Interviewer: How does a small protein grip a surface made mostly of loops, where positive and negative charges sit among small nonpolar patches? That is the problem at this site on a bacterial DNA-deoxyinosine glycosylase.

The target sequence is: MHKQSFAAIISELPKTLILGSLPGDISLEVNQYYGHPRNRFWKMMFEIFETEFSEDYEIRKQLILQNKFALWDVAHSADRKGSMDVDMKNVLPNQIDELLNEYPTIDKIIFNGKKSEQLFWKYFDEKTSIEYISLPSTSPANAQFSYERLLKIWKNAII

The starting minibinder, 67 residues long, is: MKSKEELKRRIRELEGVSEADIEKAIALIDAFDDDEFSIDDLISIADEADGEARDILLRVFRKLKAQ

Backbone model:
């Protein structure tokens, strides 16, 4: 099955780019970053910025933009082949170097999960002007990280 | 919606699934405080996993759904 990631969520003067690898099926179905109801990303961001939690995607996007974040994924598209589900194949990366050139205020990249980071280093070189931070995935499948532990780690990296 | 204990019992009874794969699926279910799941919810959670773990979890839960 061919999967395509979303356009970046970004404003004029972003400071921090958060990268996932590729959206899951629920996120694609609802057309929202981190759209799985069990993904802890949004709950954590509202708590970190001391804002009343909302399920409204426009409010969620405004929280991120107001705090100078951008959201994207490393993969623009990828395929899955065969009768068994295997990991991503035929990855086409997003044009992240072009994004960084267009938005030179970005000086921090956060990887949401190890797969995002691994995929990034496969296609992109390190830039000396950027701080790279690898964080545990907010994915519900990463259930061995309690919400409280995950929140502490992410808050420390963001604030 | 099915109880967590019923789902775990059915997973342990699956034919053609290794004991290791069964225990991985049960460990995921046990990591949540929920008392009940739909099988589609478990499949959606497995889709959020990485690499080999994703493949194992999807195989187990899809087989569970096919019963």
């Amino acid at each position: 099955m061919h999967k395509q990631s979303f356009a970046a969520i970004i404003s004029e003067l972003p400071k921090t780019l958060i990268l996932g690898s590729l959206p899951g099926d629920i996120s694609l179905e609802v057309n929202q970053y981190y759209g799985h109801p069990r993904n802890r990303f949004w709950k954590m961001m509202f708590e970190i910025f001391e804002t009343e939690f909302s399920e409204d995607y426009e409010i969620r996007k405004q929280l991120i933009l107001q705090n100078k974040f951008a959201l994207w994924d490393v993969a623009h598209s990828a395929d899955r082949k065969g009768s068994m589900d295997v990991d991503m194949k035929n990855v086409l990366p997003n044009q992240i170097d072009e994004l960084l050139n267009e938005y030179p205020t970005i000086d921090k990249i956060i990887f949401n999960g190890k797969k995002s980071e691994q995929l990034f280093w496969k296609y992109f070189d390190e830039k000396t002007s950027i701080e790279y931070i690898s964080l545990p995935s907010t994915s519900p499948a990463n259930a061995q990280f309690s919400y409280e532990r995950l929140l502490k780690i992410w808050k420390n990296a963001i604030i | 919606m099915k109880s967590k204990e019923e789902l775990k019992r059915r997973i342990r009874e699956l034919e053609g699934v290794s004991e290791a794969d069964i225990e991985k699926a049960i460990a995921l279910i046990d990591a949540f405080d929920d008392d009940e799941f739909s099988i589609d919810d478990l499949i959606s959670i497995a889709d959020e996993a990485d690499g080999e773990a994703r493949d194992i979890l999807l195989r187990v839960f899809r087989k569970l759904k096919a019963q």

Designer: Every structure and outcome here is computed, and none is measured. Each step changes the binder and is compared with the baseline, the best design so far.

Interviewer: Asp41, in the binder's third helix, forms a salt bridge with target Arg38. Would p.Asp41Asn give me a better binder?

Designer: No, a worse one is predicted, with no reliable placement on the target. Asparagine probably gives up the charge attraction without offering anything in exchange.

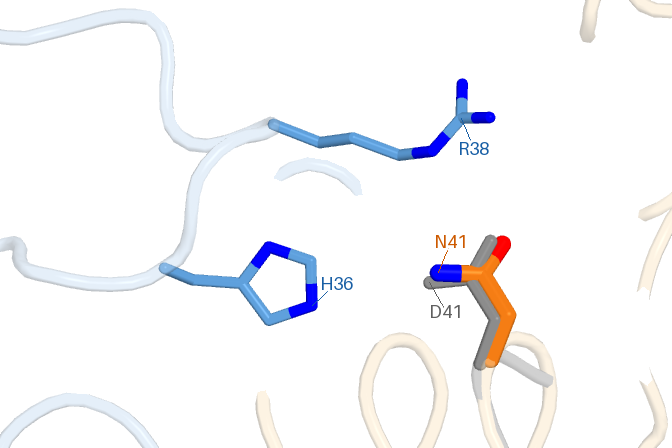
The p.Asp41Asn change, with the old side chain in gray, the new one in orange, and target His36 and Arg38 in blue. Dashes in these pictures mark polar contacts in a single prediction; the description keeps to bonds found in a majority of the models.

Interviewer: The binder's loop residue Asp34 also pairs with target Arg38, while its Gly51 grazes target Asp87. Which way do p.Asp34Tyr, p.Asp41Lys and p.Gly51Arg together shift affinity?

Designer: Sharply downward, in the prediction, and no dependable complex emerges. Removing both acidic partners of that arginine and putting a positive charge nearby is a plausible cause, but no single change can be blamed.

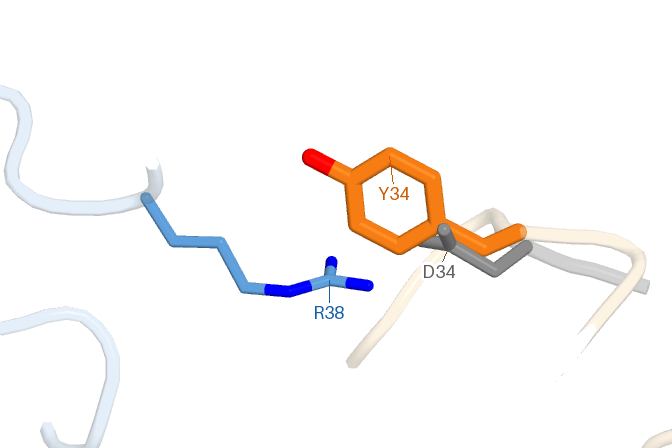
The p.Asp34Tyr change beside target Arg38, with the variant laid onto the earlier design's pose.

Interviewer: Ser18 sits in a binder loop without lasting target contact. Assume p.Ser18Pro is introduced. Is binding predicted to drop?

Designer: No, it's predicted to rise, so Pro18 joins the baseline. It makes no lasting contact either. Elsewhere, target Asp87 gains a hydrogen bond from the binder's Gly51 backbone, and a like-charged neighbor in binder Asp50. Proline may stiffen its loop, but the contacts don't settle the reason.

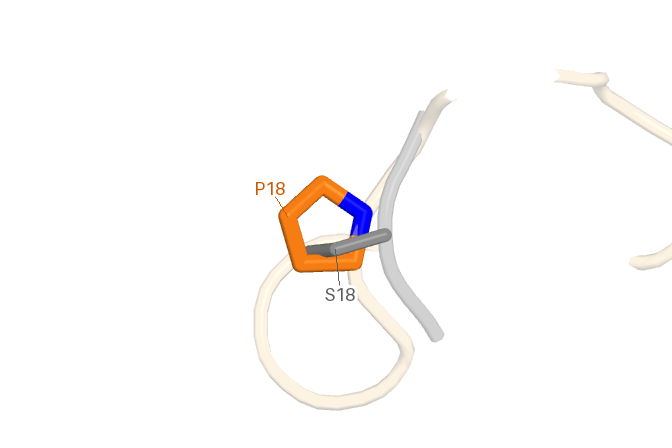
The p.Ser18Pro change, with no target residue close enough to be drawn.

Interviewer: In a binder loop, Phe32 rests on target Pro140 and Phe37 brushes target Arg38. Glu48, in helix three, lies against target His36 and Pro140, its backbone hydrogen-bonding to target Ser139. What's the likely effect of combining p.Phe32Leu, p.Phe37Trp and p.Glu48Tyr?

Designer: A large predicted loss, leaving the binding arrangement uncertain. Reshaping these side chains may spoil the fit around target Pro140, though their effects can't be separated.

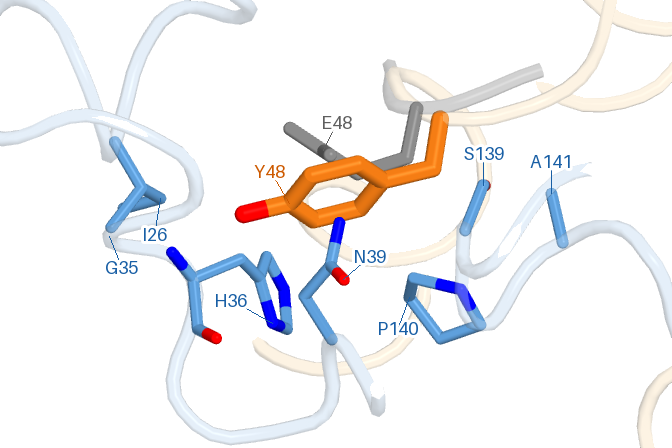
The p.Glu48Tyr change, overlaid on the earlier design's pose, near target residues including His36, Asn39, Ser139 and Pro140.

Interviewer: Take Glu48 alone, with those same contacts. How does p.Glu48Gly change binding?

Designer: It severely erodes predicted binding, and the binder finds no convincing position. Glycine removes the side chain lying against target His36 and Pro140, and may also loosen the helix.

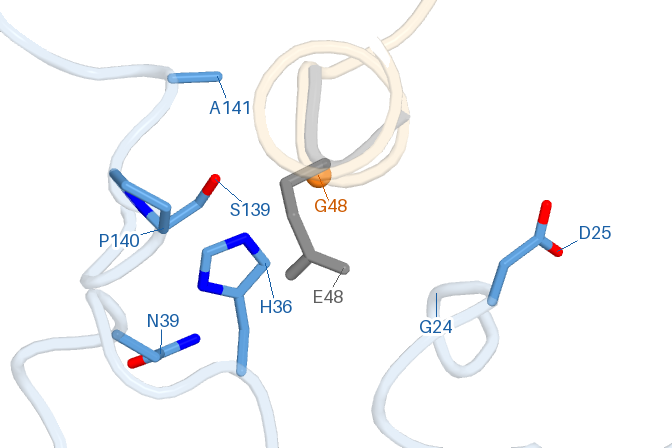
The p.Glu48Gly change near target residues including His36, Ser139 and Pro140.

Interviewer: The binder's loop residue Ala49 skims target Arg80, Ser139 and Ala141. In helix four, Arg54 leans on target Arg80, near the like charges of that residue and target Lys3, while Asp55 touches target Met84. Weaker or stronger with p.Ala49Val, p.Arg54Tyr and p.Asp55Pro?

Designer: Much weaker, as modelled, with no trustworthy contacts to inspect. Proline could disturb the helix, or the other changes could fit poorly; this step can't distinguish them.

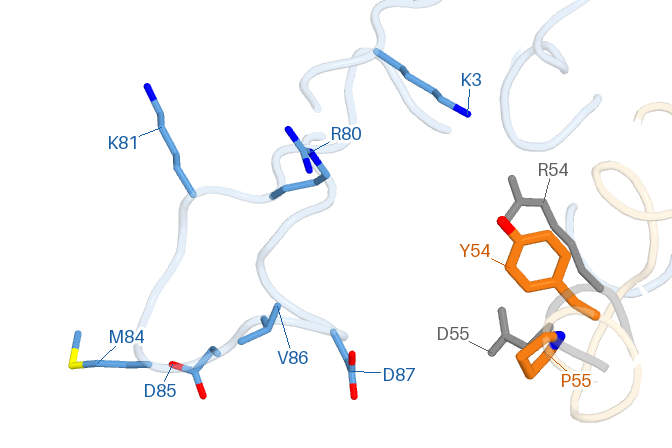
The p.Arg54Tyr and p.Asp55Pro changes near target residues including Lys3, Arg80, Met84 and Asp87.

Interviewer: Leu28, in the binder's second helix, sits against target Ala141. Would p.Leu28Phe make a better binder?

Designer: No, the prediction is a worse one. Phenylalanine still meets that alanine, but binder Gly51 loses its hydrogen bond to target Asp87. Despite new contacts elsewhere, the larger ring may nudge the binder out of its preferred fit.

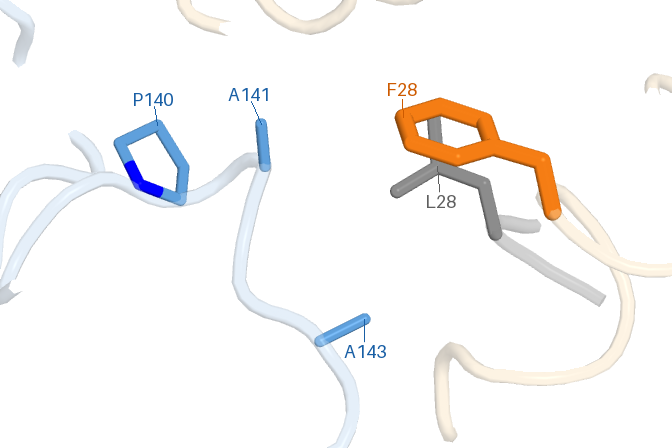
The p.Leu28Phe change beside target Pro140, Ala141 and Ala143.

Interviewer: Back to binder Asp41 and its salt bridge with target Arg38. In which direction does p.Asp41Phe move affinity?

Designer: Neither; predicted affinity is about the same, and the baseline keeps aspartate. The ring lies against the arginine, and binder Ile45 gains contact with target His36. Broad aromatic packing may repay the lost salt bridge in a way asparagine cannot.

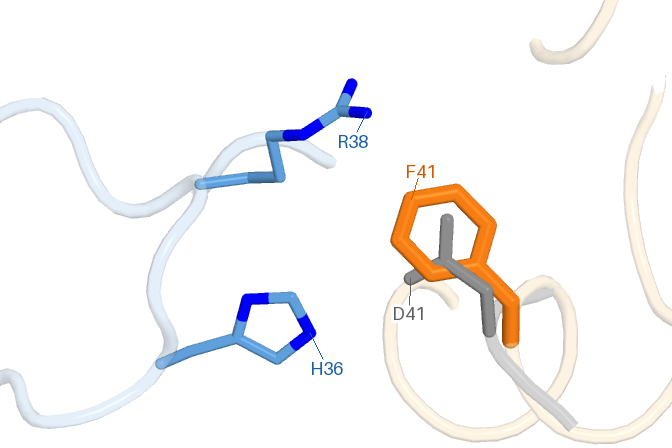
The p.Asp41Phe change beside target His36 and Arg38.

Interviewer: Binder Glu48 still meets target His36, Ser139 and Pro140. With p.Glu48Gln, is binding predicted to drop?

Designer: Yes, it's predicted to drop steeply, with no well-defined complex. Glutamine is nearly the same size, which suggests that glutamate's charge or hydrogen-bonding pattern matters beyond filling space.

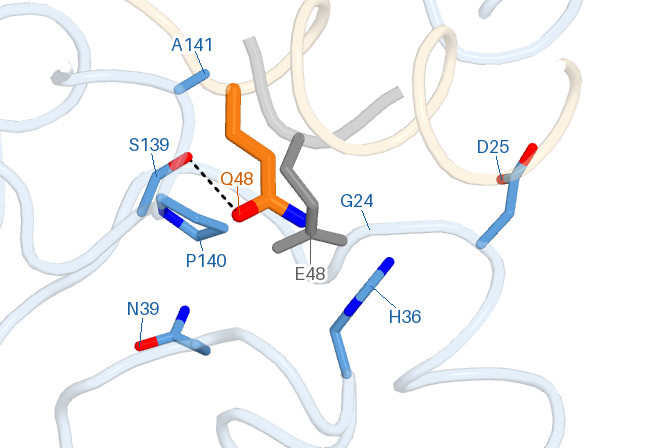
The p.Glu48Gln change near target residues including His36, Asn39, Ser139 and Pro140.

Interviewer: Ala27, in the binder's second helix, has no regular target contact; its Asp41 pairs with target Arg38, and its Asp55 touches target Met84. What's the likely effect of p.Ala27Ile, p.Asp41Phe and p.Asp55Trp together?

Designer: A predicted gain, and all three enter the baseline. Ile27 grazes target Ala143, Phe41 rests on target Arg38, and Trp55 spreads over target Met84 and Asp85. Binder Asp50 gains a hydrogen bond to the target's Lys114 backbone and escapes the like charge of target Asp87, though binder Gly51 loses its bond there. Added packing may help. Phe41 alone is neutral, but that doesn't tell us how to divide the credit.

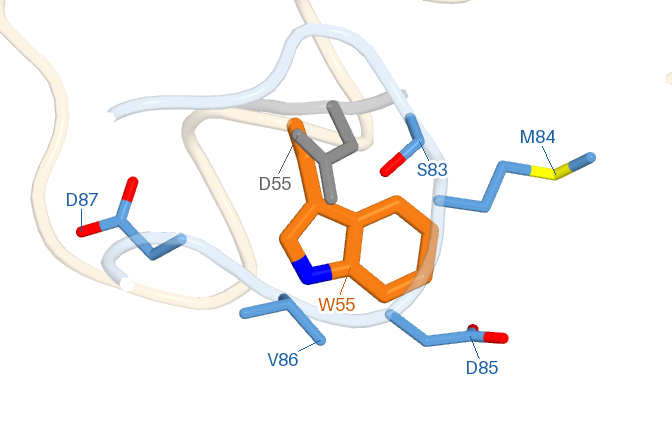
The p.Asp55Trp change beside target residues Ser83 through Asp87.

Interviewer: Arg59, in the binder's fourth helix, has no consistent target partner. What does p.Arg59Ile do to binding?

Designer: It erodes computed binding. Isoleucine reaches target Met84, but binder Trp55 trades target Asp85 for Ser83, and binder Asp50 loses its bond to target Lys114. The new contact may displace more useful ones.

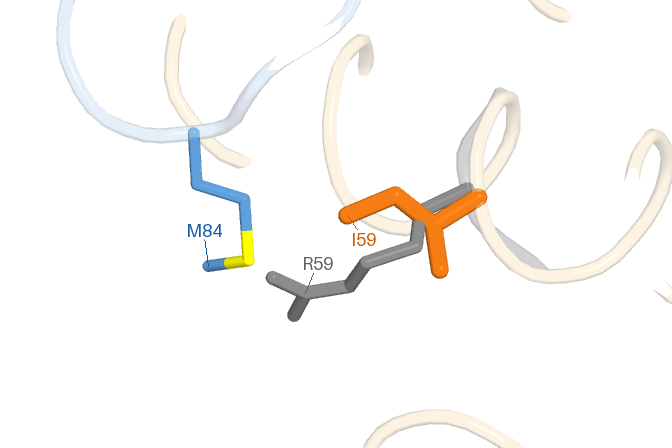
The p.Arg59Ile change beside target Met84.

Interviewer: Ser44, in the binder's third helix, touches target Ile26 and hydrogen-bonds to target His36. Weaker or stronger with p.Ser44Thr?

Designer: Weaker, by prediction. Threonine keeps both contacts and others appear elsewhere, but binder Asp50 loses its bond to target Lys114. The extra methyl group may shift a snug fit.

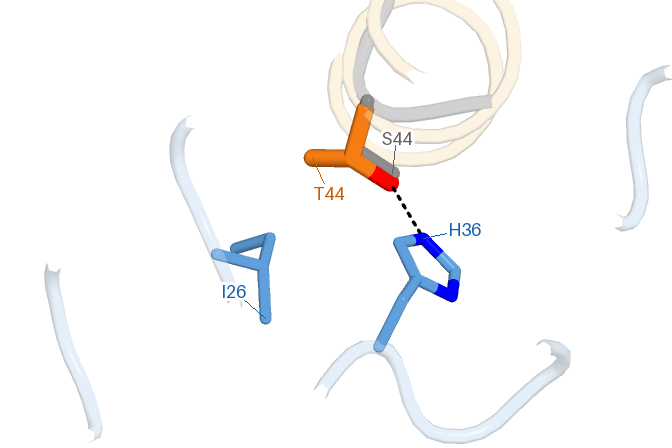
The p.Ser44Thr change beside target Ile26 and His36.

Interviewer: Binder Arg54 lies against target Arg80 and near target Lys3, both positive, and now forms a salt bridge with target Asp87. Would p.Arg54Glu give me a better binder?

Designer: No, a far worse one is predicted. Glutamate forms salt bridges with target Arg80 and Lys115, but the bridge to target Asp87 disappears, as does binder Trp55's packing against target Asp85. Holding that acidic loop may matter more than relieving nearby repulsion.

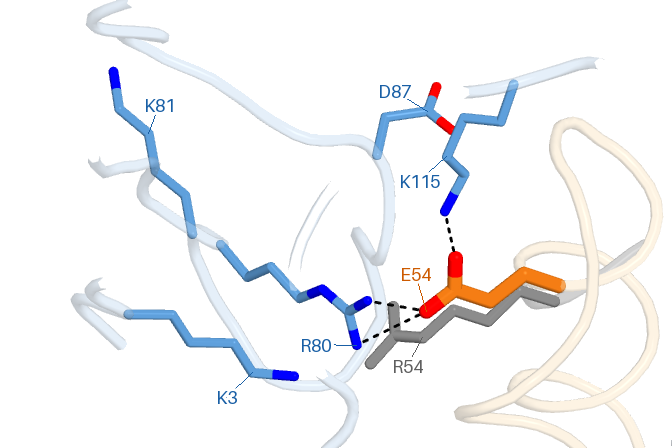
The p.Arg54Glu change among target Lys3, Arg80, Lys81, Asp87 and Lys115.

Interviewer: Binder Leu28 still rests on target Ala141. Which way does p.Leu28Phe shift affinity on this baseline?

Designer: Downward, with a large predicted drop. The alanine contact remains, but binder Phe32 moves from target Pro140 to Ala143, and binder Asp50 loses its bond to target Lys114. Both baselines suggest the ring is too bulky here.

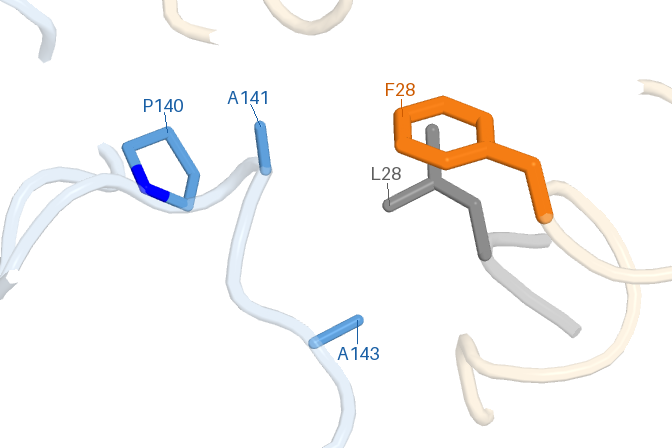
The p.Leu28Phe change near target Pro140, Ala141 and Ala143.

Interviewer: Suppose p.Ser44Ala replaces the serine that meets target Ile26 and His36. Is binding expected to fall?

Designer: Yes, it's expected to fall sharply, and the binder's placement becomes unreliable. Alanine lacks the hydroxyl for bonding to that histidine. Together with threonine, this suggests a need for both a hydroxyl and small size.

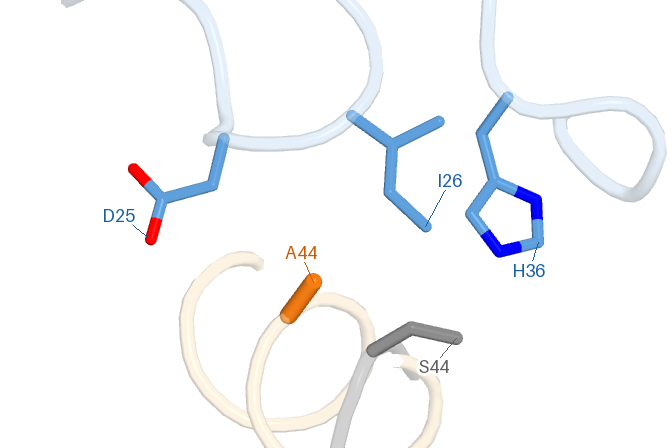
The p.Ser44Ala change beside target Asp25, Ile26 and His36.

Interviewer: Binder Arg54 retains its packing with target Arg80 and its bridge to target Asp87. What's the likely effect of p.Arg54Trp?

Designer: A large loss in modelled binding. Tryptophan still lies against the target's arginine but cannot form the salt bridge. As with glutamate, new salt bridges from binder Asp47 don't compensate, which again suggests that pairing with target Asp87 matters.

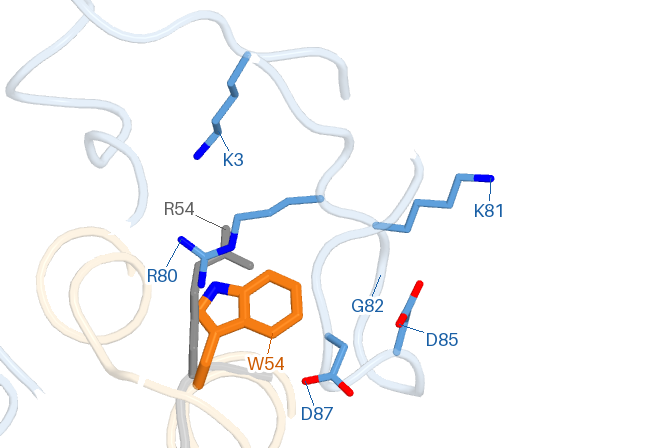
The p.Arg54Trp change near target residues including Lys3, Arg80, Asp85 and Asp87.

Interviewer: Ala31, in the binder's second helix, touches target Ala143. How does p.Ala31Ser change binding?

Designer: It boosts predicted binding, so Ser31 joins the baseline. Serine touches the same alanine and no new hydrogen bond to the target appears, so the contacts don't explain the gain.

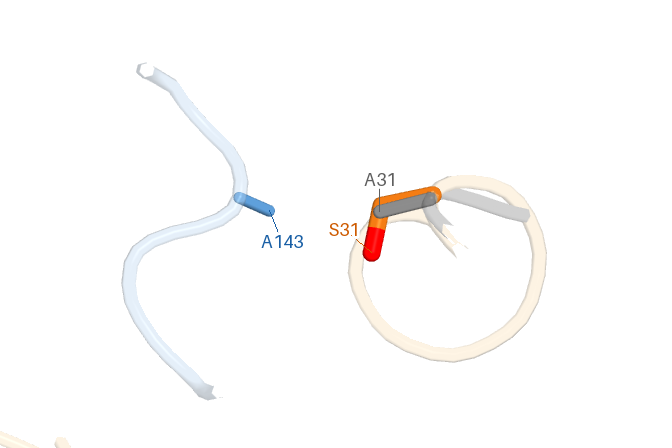
The p.Ala31Ser change beside target Ala143.

Interviewer: Glu15 lies in a binder loop with no persistent target contact. Weaker or stronger with p.Glu15Gln?

Designer: Neither; computed binding is about level, and the baseline keeps glutamate. Glutamine doesn't engage the target either, so this charge probably matters little.

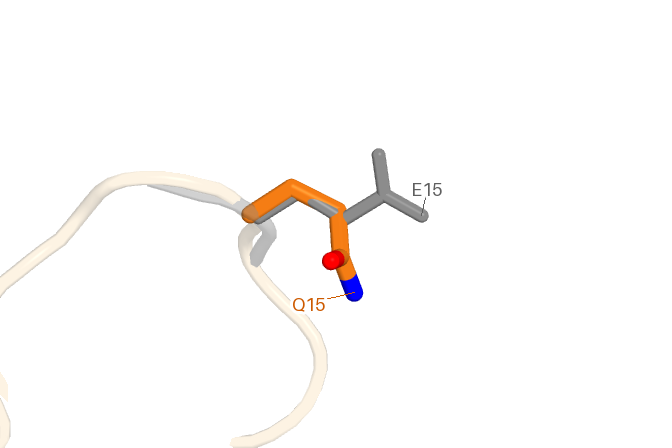
The p.Glu15Gln change, with no target residue near enough to be drawn.

Interviewer: Which design comes out best overall?

Designer: The one carrying p.Ser18Pro, p.Ala27Ile, p.Ala31Ser, p.Asp41Phe and p.Asp55Trp. It is predicted to bind far better than the start, with a confidently modelled interface.

Its sequence is: MKSKEELKRRIRELEGVPEADIEKAIILIDSFDDDEFSIDFLISIADEADGEARWILLRVFRKLKAQ

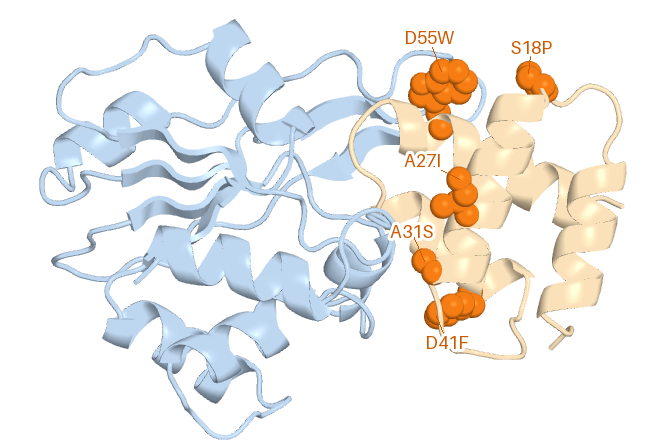
The whole final complex, with the target in pale blue, the binder in pale orange, and side chains that differ from the start as orange spheres.

Interviewer: So what does this target want from a binder?

Designer: The predictions favor a closely fitted third helix. Its Ser44 offers a small hydroxyl-bearing side chain to target His36, and its Ile45 supplies nonpolar packing against target His36, Arg38, Pro140 and Ala141. Its Glu48 lies on target His36 and Pro140 and hydrogen-bonds to target Asn39 and Ser139. Target Arg38 pairs with binder Asp34 and accepts either aspartate or phenylalanine at binder position 41.

On one flank, binder Leu28, Ser31 and Phe32 cover target Ala141, Ala143 and Pro140. On the other, binder Asp50 bonds to the target backbone at Lys114 and Lys115, binder Arg54 and Arg59 pair with target Asp87 and Asp85, and binder Trp55 lays a broad ring against that loop. Binder Pro18 is favored outside the interface, while Ile27 and Trp55 are supported only in combination with Phe41.

The predictions argue against replacing binder Glu48 or Ser44, even conservatively, and against phenylalanine at 28, asparagine at 41, or trading away the arginines at 54 and 59. A new contact is best judged alongside the contacts it displaces.